Nanobody substitutions against a head-tail adaptor

The target, a head-tail adaptor: MSTFTILKYDKTGKRNSLGQIIHDFQESSTFDGWIDFLGGEESNAQNAITADSTHIIITFETSLEISISDRVRFKDRDYEVTYVDNPMELDDHLEIFLKAVG

The starting binder, a nanobody: EVQLVESGGGVVQPGRSLRLSCAASGFTLSNDFMHWVRQAPGKGLEWIGNILLSGYTIYNPSLKSLVTISRDDSTNTLYLQMNSLRAEDTAIYYCARPNRYYDDSSGSHKTKHSWGKGTLVTVSS

Backbone model:
Amino acid sequence: MSTFTILKYDKTGKRNSLGQIIHDFQESSTFDGWIDFLGGEESNAQNAITADSTHIIITFETSLEISISDRVRFKDRDYEVTYVDNPMELDDHLEIFLKAVG
Amino acid sequence: EVQLVESGGGVVQPGRSLRLSCAASGFTLSNDFMHWVRQAPGKGLEWIGNILLSGYTIYNPSLKSLVTISRDDSTNTLYLQMNSLRAEDTAIYYCARPNRYYDDSSGSHKTKHSWGKGTLVTVSS
């Protein structure tokens, strides 16, 4: 079981050379879960929309406030949240789909 | 083509154990994560647990002490071991493979699971 950091897009305490407030993804909260690779060699053909996702996180923290506007940091790598699923709407776990940033 | 075939169900007495099988074809089990799910008569679906690509297993906390999921990569078969069975464990048991897609008409992601036909477990004296 690993700990993950949620990054939320928000105002920084910094300004650019034009005096505008800089916005960036900033650390917000953490959650526990399990991360693994997503899909097999045919995933792009069978799951074209989800083919953009490279990893999945499974967590029991079903009240977690995470959305597709957020990112996840793990082991100094950032991942874009592509989808958050509550399978069959059962509220027993969340599946968080990730795409590596880069 | 992807196929999932569950087997091993039947009538068992309370307190006994049972092992269910899910034979997969058309894909390699270790390349996807898999669910075990059940549906009792007159009830909704209940998630039992997952097995991840790495082989790590995650269980519904309410069932964790009663079930074990395993995988045999040489036979491409998923297993569910159930112990200390109770009458409330009577259900149709399914293995499922999630298949996620983007629905252009709704503008959102959706999941459509590939299901086996299920295997009925009846716990009765």

The site centres on target strands bearing hydrophobic Trp34, Ile56, Ile58, Tyr83 and Phe97 alongside acidic Asp36, Asp85 and Glu95. It also takes in helical Ala48 and Ile49, and loop residues such as Phe60, Met88 and Leu90.

Every structure and outcome here reflects a computed view of the interface rather than a laboratory measurement. Each step changes the current lead, the best design so far, and is compared with it. Numbering is sequential along each chain, not by an antibody scheme, and residues belong to the binder unless called the target's.

Problem 1. In CDR2, Leu52 touches target Asp36 and Ile58. In CDR3, Arg100 forms salt bridges with target Asp85 and Glu95, and His109 meets target Ile49 and Tyr83. What does L52Y/R100L/H109W do?

Solution. It is predicted to strengthen binding and becomes the current lead. Tyr52 lies against target Ile56 and Ile58 and hydrogen-bonds to target Glu95. Leu100 and Trp109 together cover target Ala48, Ile49, Tyr83 and Phe97. Hydrophobic burial may outweigh the lost salt bridges, though no substitution can be credited alone.

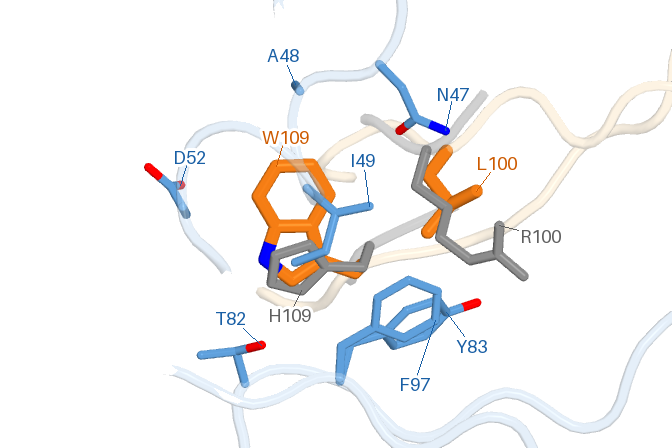
R100L/H109W near target Ile49, Tyr83 and Phe97, with old side chains gray, new ones orange and target residues blue. Here and below, any dashes link polar atoms that lie close in one sampled model; the description keeps to bonds found in a majority of the models.

Problem 2. Asn50 hydrogen-bonds to target His93 and Glu95, and Ser54 to target Asp36. How does N50G/S54D fare?

Solution. The predicted effect is strongly negative. No reliable bound arrangement emerges, but Asp54 plausibly repels target Asp36, and glycine has no side chain to replace the bonds of Asn50.

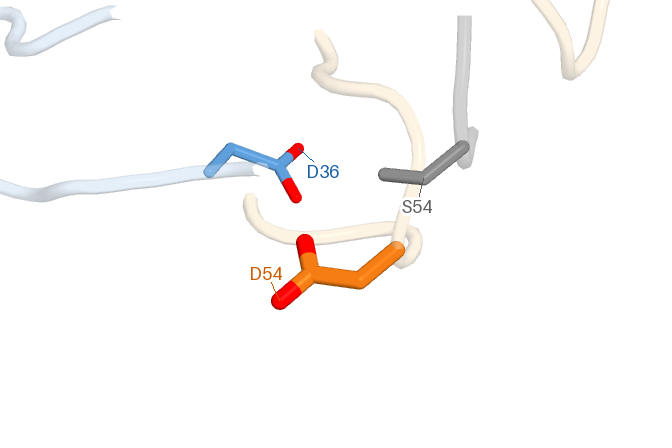
S54D beside target Asp36.

Problem 3. Asn31 in CDR1 only grazes target Ser43 and Gln46. What follows from N31H?

Solution. Predicted binding is about the same, so the current lead stays. His31 is similarly peripheral, brushing target Asn44 and Gln46.

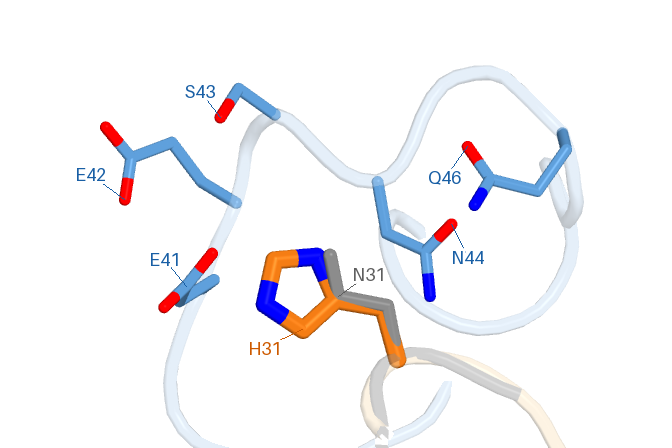
N31H with target Ser43, Asn44 and Gln46.

Problem 4. Tyr56 in CDR2 rests against target Trp34 and hydrogen-bonds to it. What is the effect of Y56M?

Solution. The variant is predicted to bind much more tightly and becomes the current lead. Met56 lies along target Trp34, Ile35 and Asp36. Tyr52 and the Leu53 backbone also engage target Asp36, while Phe33 reaches target Leu38. Flexible methionine may let the loop settle closer to this strand than a rigid ring allows.

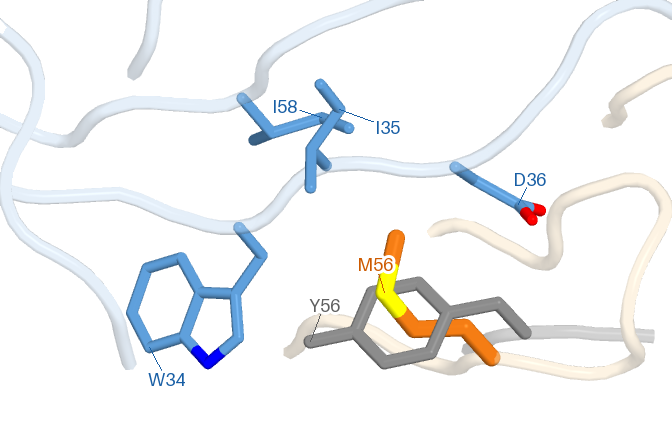
Y56M with target Trp34, Ile35 and Asp36.

Problem 5. Tyr52 bonds to target Glu95, binder Ile58 contacts target Trp34, Ile58 and Phe60, and Thr111 in CDR3 hydrogen-bonds to target Tyr83 and Asp85. What happens with Y52K/I58Y/T111I?

Solution. Binding is predicted to weaken sharply, and the binder cannot be placed with confidence. A charge among hydrophobic residues at 52, crowding at 58 and the missing hydroxyl at 111 are all possible causes.

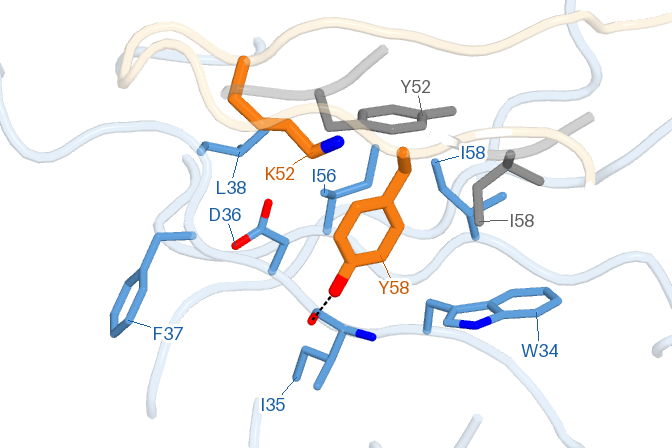
Y52K/I58Y with target Trp34, Asp36, Ile56 and Ile58.

Problem 6. Asp32 in CDR1 touches target Ala48 and hydrogen-bonds to its backbone. How does D32Y compare?

Solution. The predicted effect is neutral, and the substitution is not kept. Tyr32 still touches target Ala48, its larger surface perhaps offsetting the lost bond.

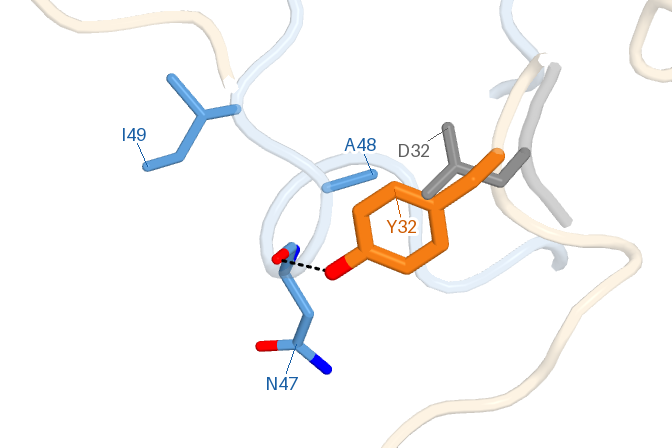
D32Y with target Asn47, Ala48 and Ile49.

Problem 7. Ser54 bonds to target Asp36 through both backbone and side chain, Met56 lines target Trp34 through Asp36, and Trp109 meets target Thr50 and Tyr83. What does S54G/M56F/W109H do?

Solution. This variant is predicted to bind far more weakly. Gly54 and His109 scarcely reach the target, Phe56 contacts target Trp34 and Ile58, and Leu53 loses its backbone bond to target Asp36. A ring at 56 may undo the fit gained in step 4, compounding the other losses.

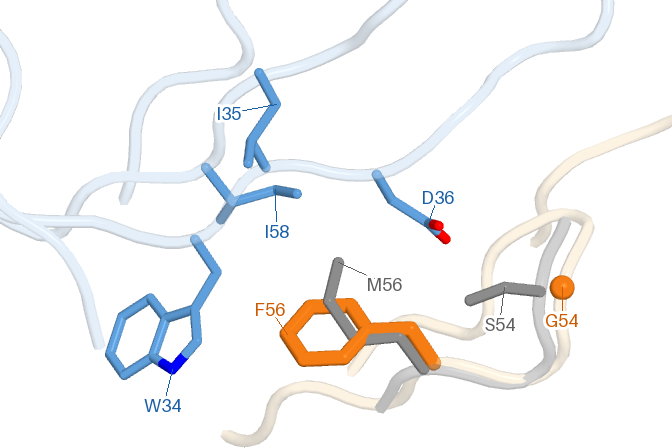
S54G/M56F with target Trp34, Asp36 and Ile58.

Problem 8. Thr28 in CDR1 has no consistent partner, and Lys110 in CDR3 only skims target Tyr83. What comes of T28Q/K110I?

Solution. Predicted binding hardly changes, and neither substitution is kept. Gln28 and Ile110 engage no more than their predecessors, which probably explains the indifference.

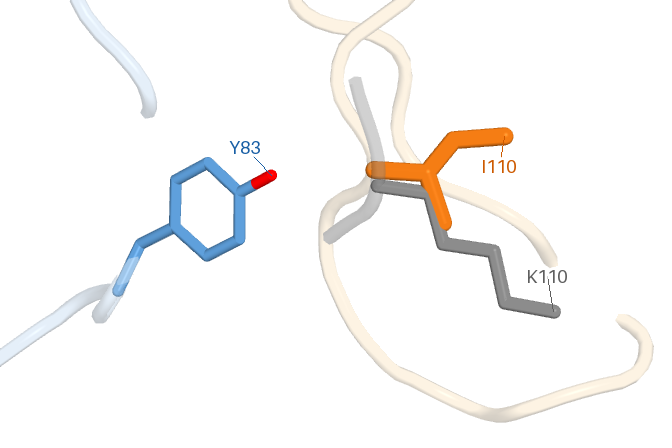
K110I beside target Tyr83.

Problem 9. Ser54 bonds to target Asp36, Leu100 covers target Tyr83 and Phe97, and Trp109 meets target Thr50 and Tyr83. How does S54G/L100H/W109H fare?

Solution. The predicted effect is negative. His100 adds hydrogen bonds, including to target Asn47 and Glu95, and His109 touches target Ile49 and Tyr83, but positions 53 and 54 lose their bonds to target Asp36. That loss or the smaller ring at 109 may be responsible. The drop is milder than in step 7, possibly because Met56 remains.

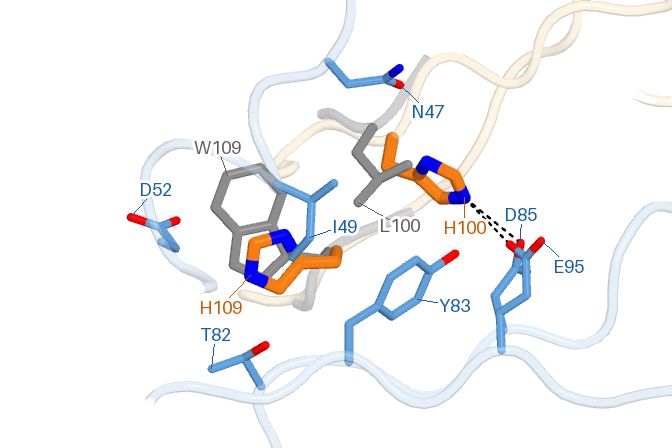
L100H/W109H with target Asn47, Ile49, Tyr83 and Glu95.

Problem 10. Ser54, Leu100 and Trp109 start from those same contacts. What happens with S54R/L100Y/W109Y?

Solution. Predicted binding holds level, and the current lead stays. Arg54 leans on target Phe37 without bonding to target Asp36. Both tyrosines contact target Ile49 and Tyr83, with Tyr100 bonding to target Glu95 and Tyr109 to target Asp52. These gains may balance the CDR2 losses, so Ser54 appears replaceable in some settings.

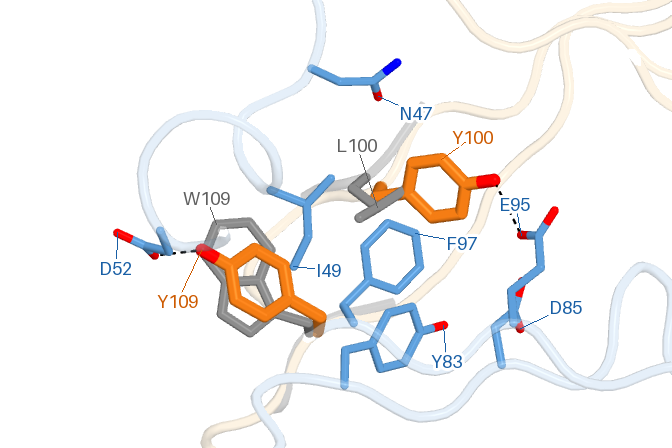
L100Y/W109Y with target Ile49, Asp52, Tyr83 and Glu95.

Problem 11. In CDR3, Pro98 brushes target Ala48, and Tyr101 makes no lasting contact. What is the effect of P98A/Y101D?

Solution. The pair is predicted to weaken binding greatly. Neither new residue engages the target, so direct contacts do not explain this. Elsewhere, His35 loses a hydrogen bond to target Glu95 and Thr111 its backbone bond to target Tyr83. The loop may change shape, or the added negative charge may suit this acidic site poorly.

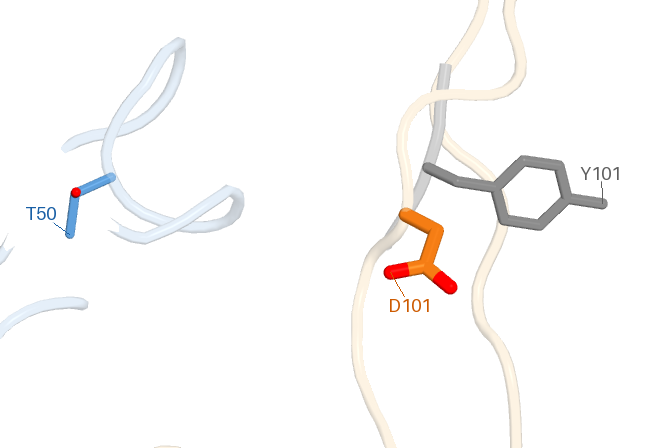
Y101D with target Thr50.

Problem 12. Thr28 is free of steady contacts, binder Ile58 sits against target Trp34, Ile58 and Phe60, and Thr111 bonds to target Tyr83 and Asp85. What does T28Q/I58N/T111S do?

Solution. Much weaker binding is predicted, with no dependable model of the complex. T28Q is tolerated in step 8, so suspicion falls on 58 and 111, both also changed in step 5. Polar asparagine seems a poor match for a hydrophobic patch, though losing the threonine methyl may matter too.

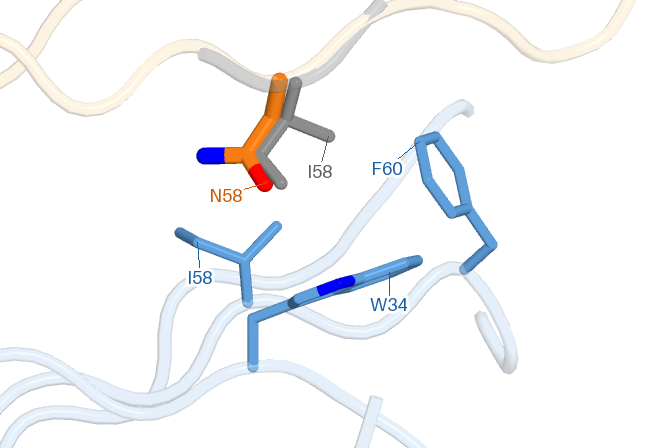
I58N with target Trp34, Ile58 and Phe60.

Problem 13. Leu100 lies against target Tyr83 and Phe97. How does L100H fare alone?

Solution. It leaves predicted binding essentially unchanged and is not kept. His100 touches target Ile49 and Phe97, apparently an even trade. CDR1 gains contacts, including a backbone bond from Thr28 to target Gln46, while Tyr52 loses touch with target Asp36.

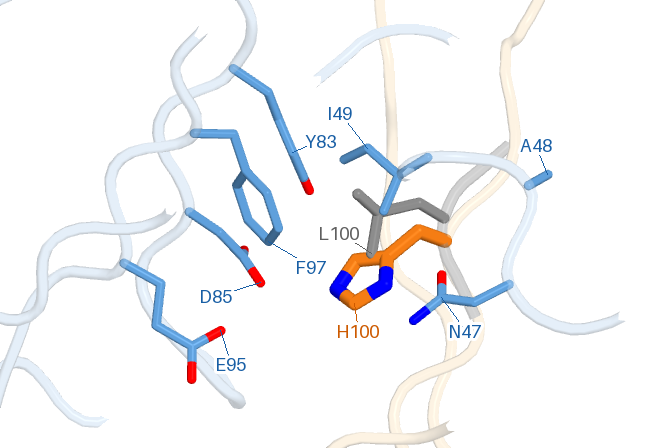
L100H with target Ile49, Tyr83 and Phe97.

Problem 14. Asp32 bonds to the backbone of target Ala48, and Leu100 covers target Tyr83 and Phe97. What follows from D32Y/L100H?

Solution. The predicted effect is positive, making this the current lead. His100 again meets target Ile49 and Phe97, while Tyr32 now lies against target Gln46 and Asn47, bonding to the former's backbone. Thr28 and Asn31 gain backbone bonds to target Gln46 and Asn44, respectively. Neither substitution helps alone, which suggests cooperation: His100 may favor an arrangement in which Tyr32 can engage this target loop.

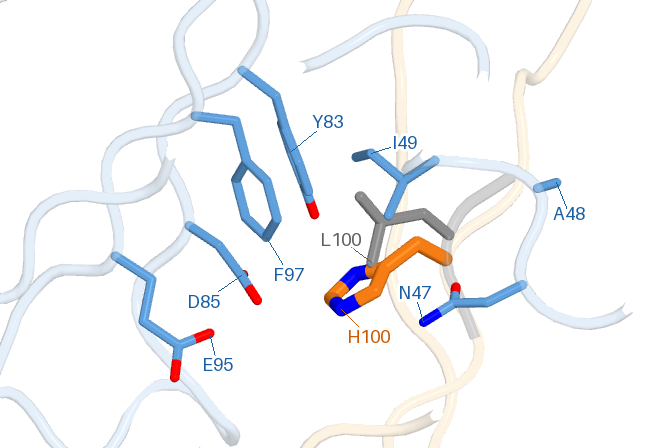
L100H with target Asn47, Ala48, Ile49 and Phe97.

Problem 15. Phe27 grazes target Gln46, Tyr32 holds target Gln46 and Asn47, and Trp109 covers target Ala48, Ile49 and Tyr83 while bonding to target Asp52. What happens with F27K/Y32S/W109F?

Solution. The variant is predicted to bind more weakly. Lys27 and Ser32 find no stable partners, and the bonds that Thr28 and Asn31 gain in step 14 disappear. Phe109 keeps the hydrophobic contacts but has no donor for target Asp52. Either the CDR1 losses or that missing bond could account for the decline.

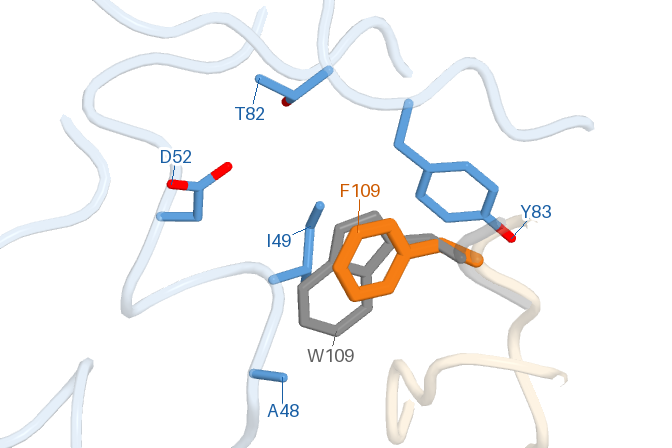
W109F with target Ala48, Ile49, Asp52 and Tyr83.

Problem 16. Phe33 touches target Leu38, Ile56 and Phe97, Tyr52 meets target Ile56, Ile58 and Glu95, and Leu53 contacts target Asp36 and Leu38. How does F33Y/Y52I/L53V compare?

Solution. The predicted effect is large and negative. Tyr33 loses target Leu38, Ile52 touches only target Asp36, and Val53 shifts to target Gly39. CDR1 also loses bonds. Isoleucine cannot replace the tyrosine bond to target Glu95, a plausible cause, though all three substitutions may contribute.

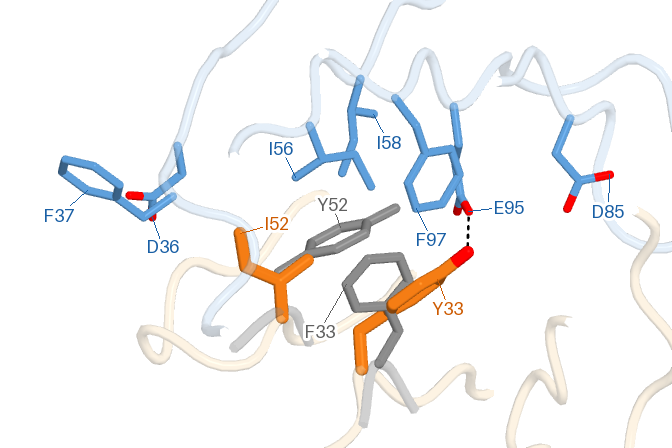
F33Y/Y52I with target Asp36, Ile56, Glu95 and Phe97.

Problem 17. Tyr32 engages target Gln46 and Asn47, Asn50 bonds to target His93, and Tyr59 in CDR2 skims target Phe60. What does Y32R/N50T/Y59F do?

Solution. Binding is predicted to stay about the same, so the current lead stands. Arg32 preserves the bond to the backbone of target Gln46 and the contact with target Asn47, suggesting that another long side chain can serve here. Thr50 and Phe59 make only glancing contacts, so the Asn50 bond appears dispensable.

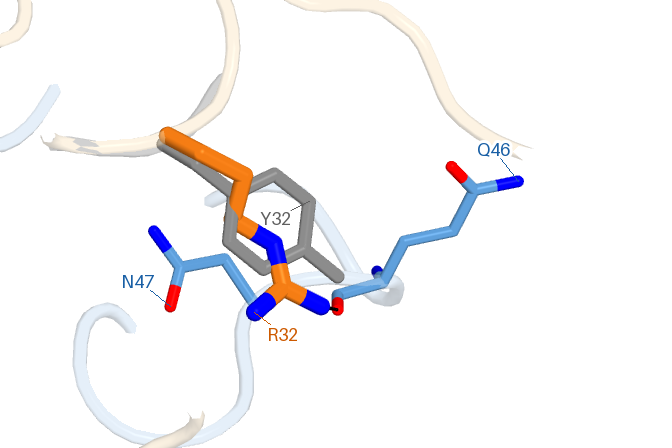
Y32R with target Gln46 and Asn47.

The best design overall comes from step 14. It carries D32Y/L52Y/Y56M/R100H/H109W, has a confidently modelled interface, and is predicted to bind far more tightly than the start.

Its sequence: EVQLVESGGGVVQPGRSLRLSCAASGFTLSNYFMHWVRQAPGKGLEWIGNIYLSGMTIYNPSLKSLVTISRDDSTNTLYLQMNSLRAEDTAIYYCARPNHYYDDSSGSWKTKHSWGKGTLVTVSS

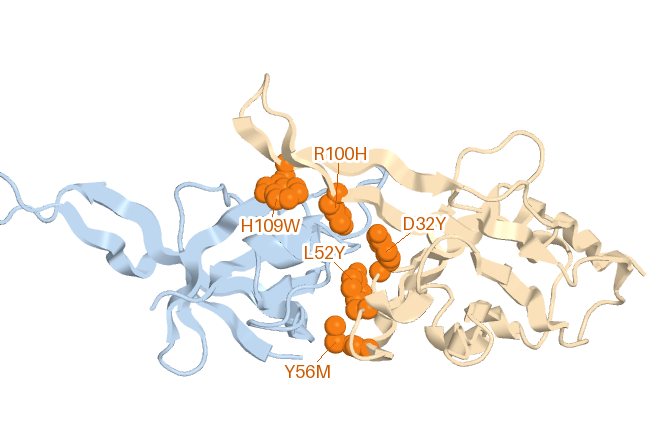
The whole final complex, with the target pale blue, the binder pale orange and side chains that differ from the start as orange spheres.

The predictions favor a CDR2 fitted closely to the target strands. The clearest preference is flexible methionine at 56, along target Trp34 through Asp36. Combined substitutions also point to tyrosine at 52 for target Glu95, leucine at 53 and serine at 54 for target Asp36, and isoleucine at 58 for the patch around target Phe60. Phe33 adds hydrophobic contact, as do the untested framework residues Val37, Leu45, Trp47 and Trp115.

In CDR3, the predictions favor a large aromatic hydrogen-bond donor at 109, near target Asp52 and Tyr83, and threonine at 111. Position 100 accepts leucine, histidine or, with other changes, tyrosine. Histidine pays off when paired with a long residue at 32 that bonds to the backbone of target Gln46.

The choices to avoid, inferred mostly from grouped substitutions, are rings at 56, an acid facing target Asp36, lysine or isoleucine at 52, polar or bulky replacements at 58, and histidine at 109. The predictions also favor leaving the Pro98 and Tyr101 pair in place, however little it touches the target.